# Designing a helical minibinder against a histidine phosphatase family protein

Target, from an Acidimicrobiaceae bacterium (possibly one domain of the protein): MKLVFIRHAKAGSSGHFAGEDFYRPLTKPGGRQALAIADLAELKGTDSIVSSPYLRCIQTVEPLSKRLGIPLNTDPILGDATAVGDLEIWLSKAMSDLPQFKVVCSHGDVIPVLVRLLFEMLPGIEYPALCSKGSQWYFDIRAGAISAARYLELDGYIWDAVL

Starting binder, 92 residues: SEEEEELKAMLRAAFEIYKINGQKAKEYFRRRREESGGGGVSKEDIREFFELVGEAYEVIDEIDNEPLSLKELQDLMSKLILNMIRLARILN

A model of the two together, with the target as the first chain:
């Protein structure tokens, strides 16, 4: 399977309360990033999209959902500040599906945890601790094991490893 | 079905990876004891390791001895992967 983690695009400054933060939208530059994500050749094979229910995450992958004609689903576990133990369980379920091309949109405090959990299963692999807004982590997964990893930024930065 | 046989094959392949990680866990506990004078490995970590190993063998035994639906096979695959994640965390 292929598992892709996308951090939400540029959003406005953090609000006052968690409830207000839930509805904090993308900026105009963030909207352009969401359109650019929908045009990525690397994502043309996507067959499922799941997002944090936070508006900025939905807005980031909604253009991709419309471009490909596939449903956008939400999962509260992908929300901001989710505990590591819940992310472990979520990841195990996501990796147990039949071969899929799954796009997952979440936050800067969630995606680095998921990436770390995946790389911890690989001995001796060093990877960049990167997660810029609109960036994508690509994992090729076979029989519960990672065979390739790639990190892309919309500005053209690339890091990859064949494992 | 074809999907069920594919998932069974994936489960068996994942279990082979799990056995390799179990061997690495034994080596890791040995090295931690030598490096830290025996203080680097908690009793809780050792107990969790044996529980994780036992659970992984139960998954394989179940796919060999039970008629399982596609959903049941996916649930077993999820259980085995969670086991692998938790084992890897102990090793770090």
């Amino acid at each position: 399977m292929k598992l892709v983690f996308i951090r939400h695009a540029k959003a406005g400054s953090s609000g006052h309360f968690a409830g207000e933060d839930f509805y904090r939208p993308l900026t105009k530059p963030g909207g352009r990033q969401a359109l650019a994500i929908a045009d990525l050749a690397e994502l043309k094979g996507t067959d499922s999209i799941v997002s944090s229910p936070y508006l900025r995450c939905i807005q980031t992958v909604e253009p991709l959902s419309k471009r490909l004609g596939i449903p956008l689903n939400t999962d509260p576990i992908l929300g901001d500040a989710t505990a590591v133990g819940d992310l472990e369980i979520w990841l195990s379920k996501a990796m147990s599906d039949l071969p899929q091309f799954k796009v997952v949109c979440s936050h800067g405090d969630v995606i680095p945890v998921l990436v770390r959990l995946l790389f911890e299963m690989l001995p001796g692999i060093e990877y960049p601790a990167l997660c810029s807004k609109g960036s994508q982590w690509y994992f090729d997964i076979r029989a519960g094991a990672i065979s390739a990893a790639r990190y892309l930024e919309l500005d053209g930065y690339i890091w990859d490893a064949v494992l | 079905s074809e999907e069920e046989e594919e998932l069974k094959a994936m489960l068996r392949a994942a279990f082979e990876i799990y056995k390799i990680n179990g061997q690495k866990a034994k080596e890791y506990f040995r090295r931690r004891r030598e490096e830290s004078g025996g203080g680097g490995v908690s009793k809780e970590d050792i107990r969790e390791f044996f529980e994780l190993v036992g659970e992984a063998y139960e998954v394989i035994d179940e796919i060999d001895n039970e008629p399982l639906s596609l959903k049941e096979l996916q649930d077993l695959m999820s259980k085995l992967i969670l086991n692998m994640i938790r084992l890897a965390r102990i090793l770090n």

The site centered on a target helix running through E88 to S96, flanked by the D97 to P99 loop, the turn around R142 and A143, and a second helix carrying E120 and M121. The binder's helix 3 lay across it, with helix 1 alongside. All structures and binding effects here are a model's predictions, and none was measured.

Each variant was made from the baseline, the best design up to that point, and compared with it. Mutations are always in the binder, and their contact partners are always in the target.

## Beside the target's S96 to L98 stretch

The first variant was L7->M + M77->F. L7 had only grazed target S96 and L98, while M77 rested on S96 and A143. The pair ranked far better and became the baseline. M7 now lay against L98, and F77 kept the S96 contact. A rigid aromatic ring may cover that surface better than methionine, though this variant could not separate the two mutations.

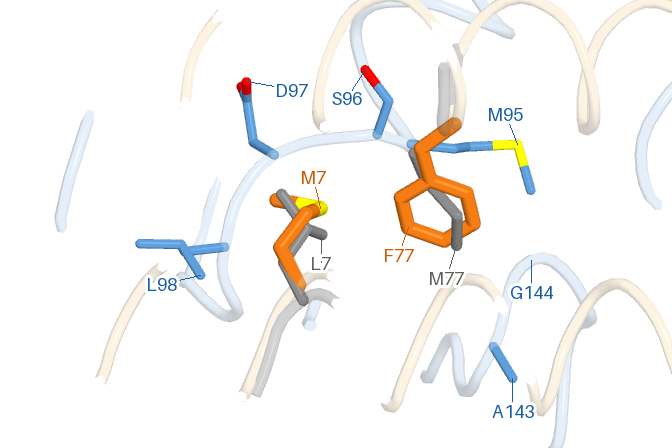
M77->F and L7->M near target S96, L98 and A143, with old side chains gray, new ones orange and target residues blue. In every panel, a dashed line is a polar contact in that particular model; only those that persist from model to model count as bonds in the text.

## Helix 3 along target E88 to K93

In L82->Q + R86->W, the outgoing leucine had touched target E88, I89 and S92, and the arginine had formed a salt bridge with E88. The calculation strongly disfavored this variant and could not place it reliably. Losing a nonpolar contact and a charge pair together probably cost too much.

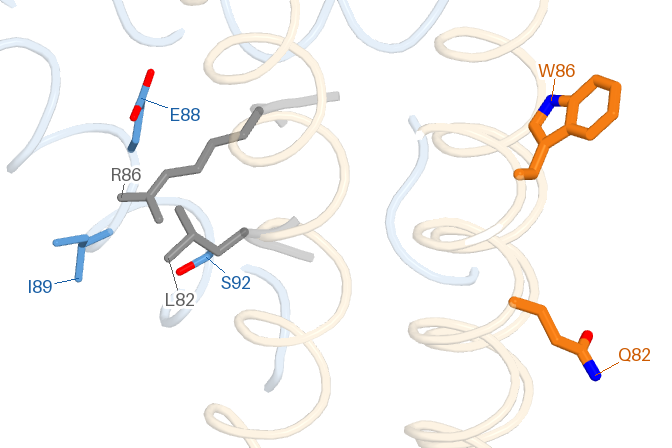
L82->Q and R86->W overlaid on the baseline pose, with target E88, I89 and S92.

E6->S + L82->W replaced a glutamate lying against target L98 and P99, along with the same leucine. It ranked far worse, with an uncertain binding mode. Tryptophan is hydrophobic but may be too bulky here, and serine could also have weakened helix 1.

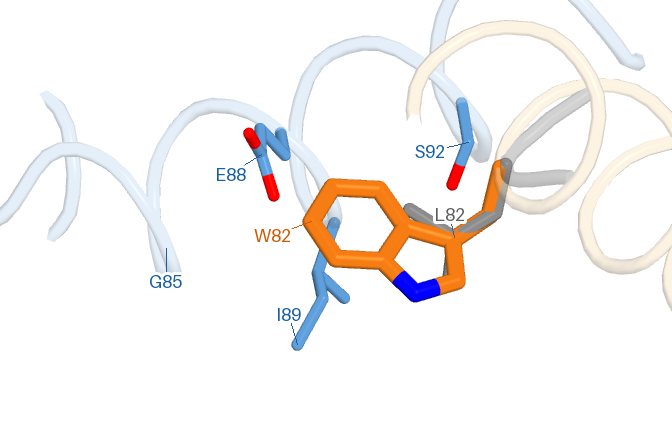
L82->W overlaid on the baseline pose, with target E88, I89 and S92.

Next came S78->T + L82->A + N92->R. Binder S78 had hydrogen bonded to target S92 and touched K93, L82 sat by I89, and N92 bonded to the E120 backbone. The combination was predicted to be very harmful, and no dependable complex emerged. Polar, larger and smaller replacements for L82 had all fared badly, suggesting a close fit for leucine, although each came with other mutations.

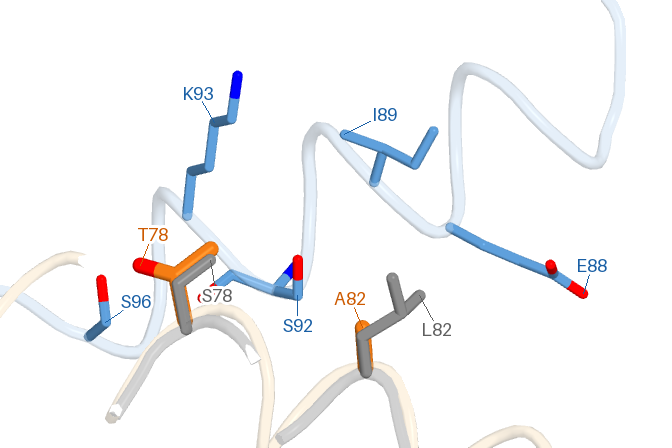
L82->A and S78->T overlaid on the baseline pose, with target I89, S92 and K93.

## Helix 1 and its surroundings

K24->F changed a helix 1 lysine with no consistent target contact. It ranked far worse, and the model could no longer settle on a pose. The contacts do not explain this result.

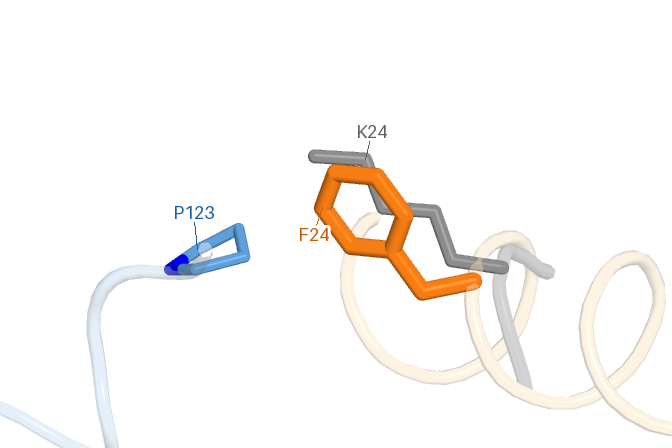
K24->F overlaid on the baseline pose, with target P123.

M7->L + E51->K + F77->M restored the starting residues at 7 and 77, which had been touching target L98 and S96, and reversed a charge on helix 2, outside the interface. The calculation disfavored it heavily. L7 again only brushed the target, M77 still met S96, and K51 found no steady partner. The reversions were the likely cause, though K51 may have contributed.

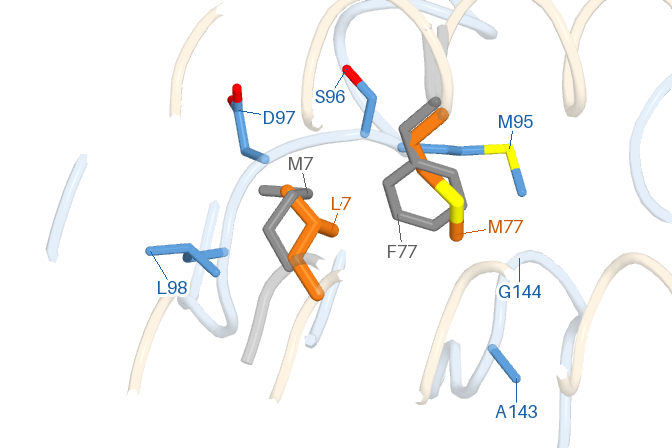
F77->M and M7->L near target S96, L98 and A143.

M7->V, on its own, shortened the side chain resting on target L98. This was predicted to be harmless but no improvement, so M7 stayed. V7 had no lasting contact, while binder S78 gained a hydrogen bond to the K93 backbone. Since methionine seemed dispensable, F77 probably supplied most of the first variant's gain.

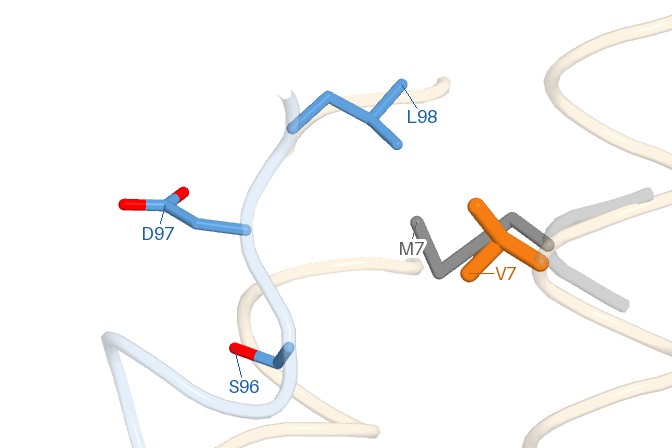
M7->V beside target S96, D97 and L98.

A13->E replaced an alanine that just reached target A143. It ranked better and was carried forward. E13 formed a salt bridge with R142, a plausible source of the gain because alanine had offered that arginine no partner. Elsewhere, binder M7 picked up D97, M10 picked up R142 and M84 met G144, while I81 lost S96.

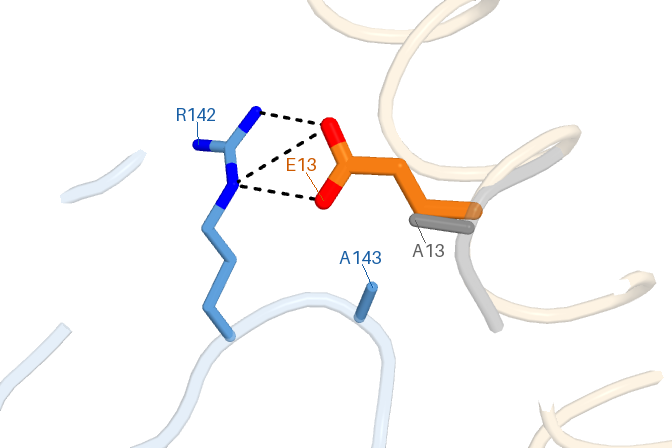
A13->E beside target R142 and A143.

## Between target D97 and the R142 turn

E3->Q + F77->Y + I81->G altered residues that had touched target L98, S96 and A143, and S92 and M95, respectively. The variant was strongly disfavored, with no trustworthy placement. Glycine removes a nonpolar side chain and tends to destabilize helices, making it the leading suspect, but the tyrosine hydroxyl was never tested alone.

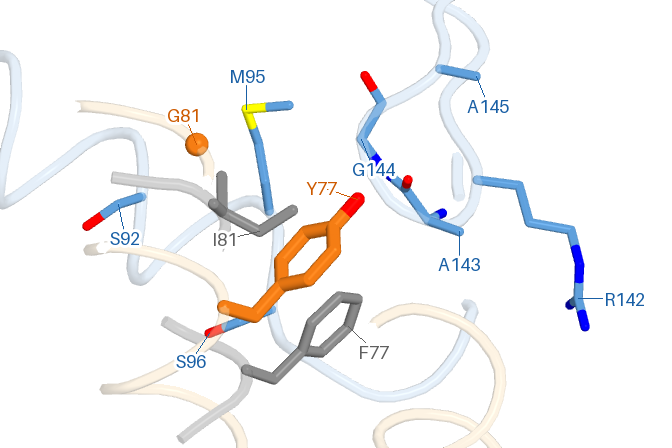
F77->Y and I81->G overlaid on the baseline pose, with target S92, M95, S96 and A143.

For Q74->Y + R86->V, the original residues had made a hydrogen bond to target D97 and a salt bridge to E88. The result ranked far worse, and its position on the target was unclear. Both variants that removed R86 did badly, consistent with E88 needing a positive partner, though neither isolated it.

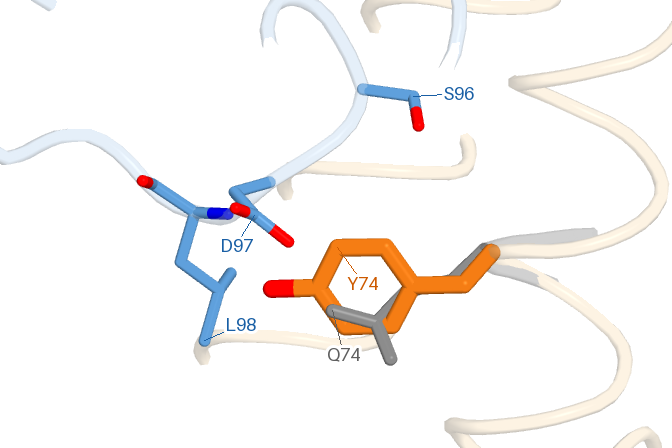
Q74->Y overlaid on the baseline pose, with target S96, D97 and L98.

M10->E + D45->I + F50->Y changed a methionine lying against target L98, P99 and R142, plus two helix 2 residues without regular target contacts. It was predicted to be helpful and became the baseline. E10 lay along R142 and A143, forming a salt bridge with the arginine and a hydrogen bond to the A143 backbone. Binder E13 now touched A143, L70 reached L98 and S78 bonded to the K93 backbone, while E3 and E6 left the interface.

E10 was the likeliest contributor, since its carboxylate suits both partners. I45 and Y50 stayed clear of the target, but an effect through the binder's fold could not be excluded.

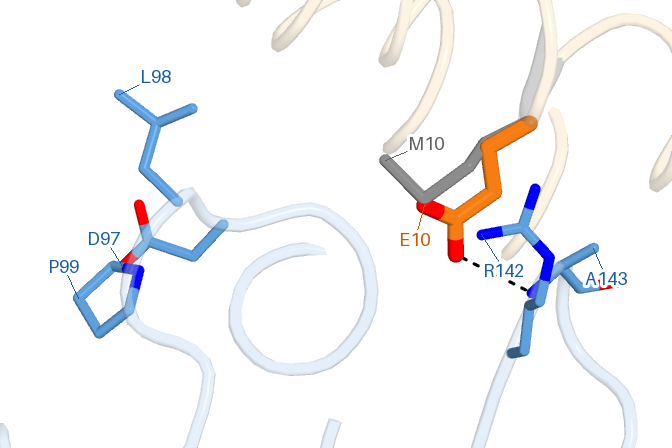
M10->E among target L98, P99, R142 and A143.

E10->L + F77->L exchanged that glutamate and the ring over target S96 for leucines. This ranked worse. L10 still touched R142 but could make neither polar bond, and L77 remained on S96. Binder E3 and E6 returned to the loop, and the recent contacts of E13, L70 and S78 disappeared. That reversal fits a role for E10 in positioning helix 1, although the lost ring may also have mattered.

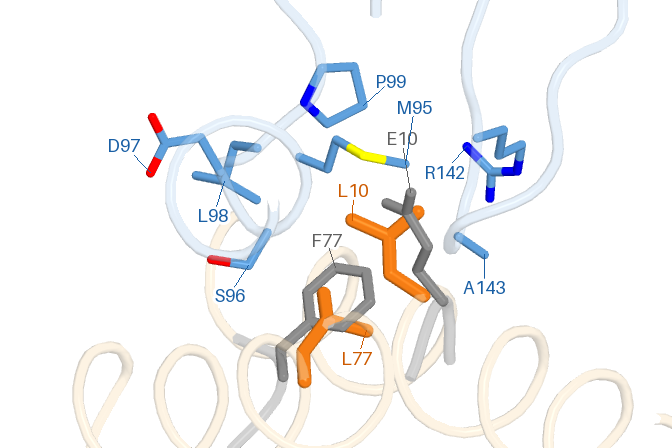
E10->L and F77->L near target S96, R142 and A143.

## Helix 3 from target M95 to M121

I81->T changed only the isoleucine seated against target S92 and M95. The calculation disfavored it by a wide margin. T81 kept both contacts and added a hydrogen bond to S96. The F77 backbone also bonded to S96 and binder M84 met M121, while S78 lost its bond to the K93 backbone. The new bonds apparently could not repay the loss of nonpolar bulk beside M95, a reading that also fits the glycine variant.

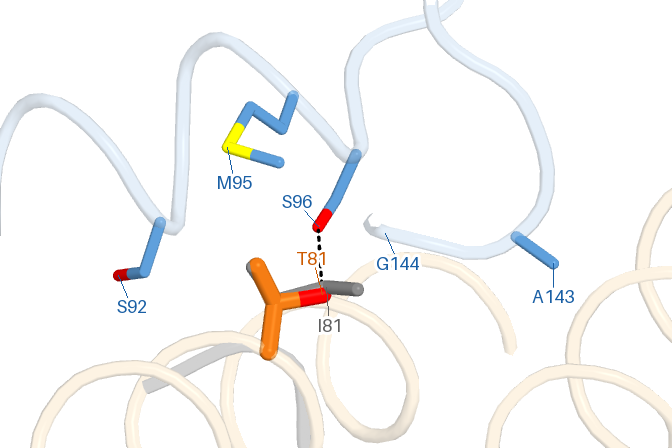
I81->T near target S92, M95 and S96.

E6->G + I85->V + R89->Q came next. E6 no longer had a steady contact, but I85 sat against target L91, S92 and M121. Binder R89 touched L117 and bridged E88 and E120, despite the like charge of R116 nearby. The variant ranked far worse and yielded no reliable pose. Valine may underfill the nonpolar patch, glutamine cannot form salt bridges, and glycine may loosen helix 1.

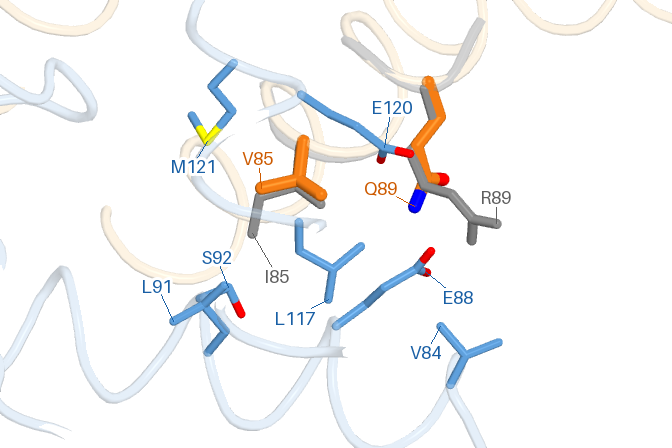
I85->V and R89->Q overlaid on the baseline pose, with target E88, L91, E120 and M121.

E10->L + A14->I + R89->Q replaced the glutamate paired with target R142, an alanine against A143, and the arginine between E88 and E120. It was predicted to be very harmful, leaving the binding mode unresolved. Charge pairs were removed on both sides of the site, and isoleucine may have crowded A143.

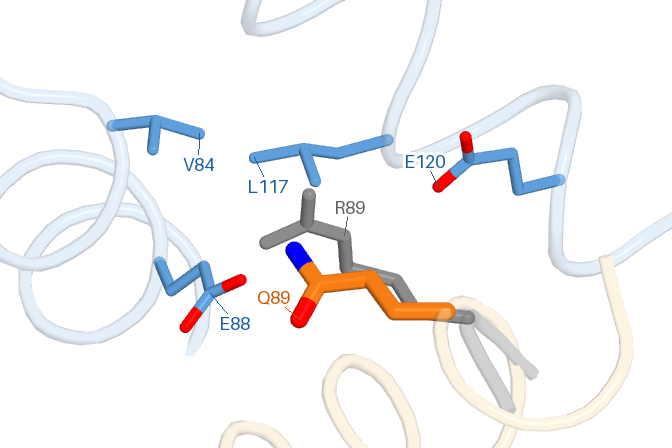
R89->Q overlaid on the baseline pose, with target E88, L117 and E120.

In E13->A + Q74->L + I85->H, the old residues had paired with target R142, bonded to D97, and rested on L91, S92 and M121, respectively. This ranked far worse, again without a credible placement. Besides the lost polar partners, histidine probably suited the largely nonpolar patch poorly.

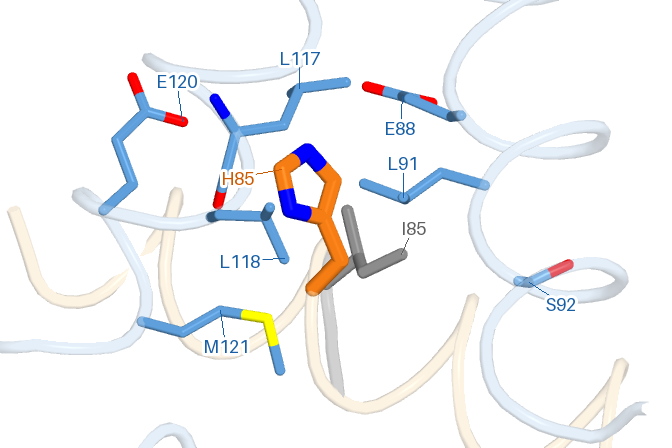
I85->H overlaid on the baseline pose, with target L91, S92 and M121.

## The whole interface

The best design carried L7->M + M10->E + A13->E + D45->I + F50->Y + M77->F. It ranked far better than the start, with a confidently predicted interface.

Final binder: SEEEEEMKAELREAFEIYKINGQKAKEYFRRRREESGGGGVSKEIIREFYELVGEAYEVIDEIDNEPLSLKELQDLFSKLILNMIRLARILN

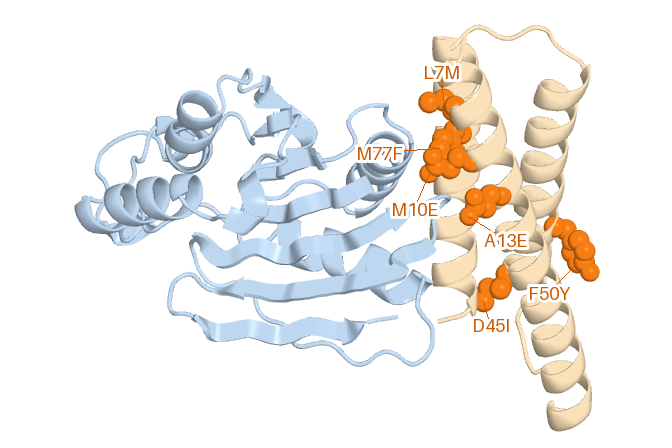
The final complex, with the target pale blue, the binder pale orange and side chains that differ from the start as orange spheres.

The predictions favored a nonpolar center on the binder's helix 3: phenylalanine at 77 over target S96, isoleucine at 81 against M95, leucine at 82 by I89, and isoleucine at 85 against L91 and M121. Position 81 had the most direct evidence, while position 7 tolerated a smaller side chain.

Around that center, they favored complementary charges: glutamates at binder 10 and 13 for target R142, and arginines at 86 and 89 for E88, with 89 also reaching E120. Binder Q74, S78 and N92 supplied hydrogen bonds. Of these polar residues, only E13 was tested alone.

The calculations argued against shrinking the central side chains or making them polar, even for an extra hydrogen bond, and against removing the flanking salt bridges. They also disfavored phenylalanine at 24, so a position without target contacts should not be assumed free to change.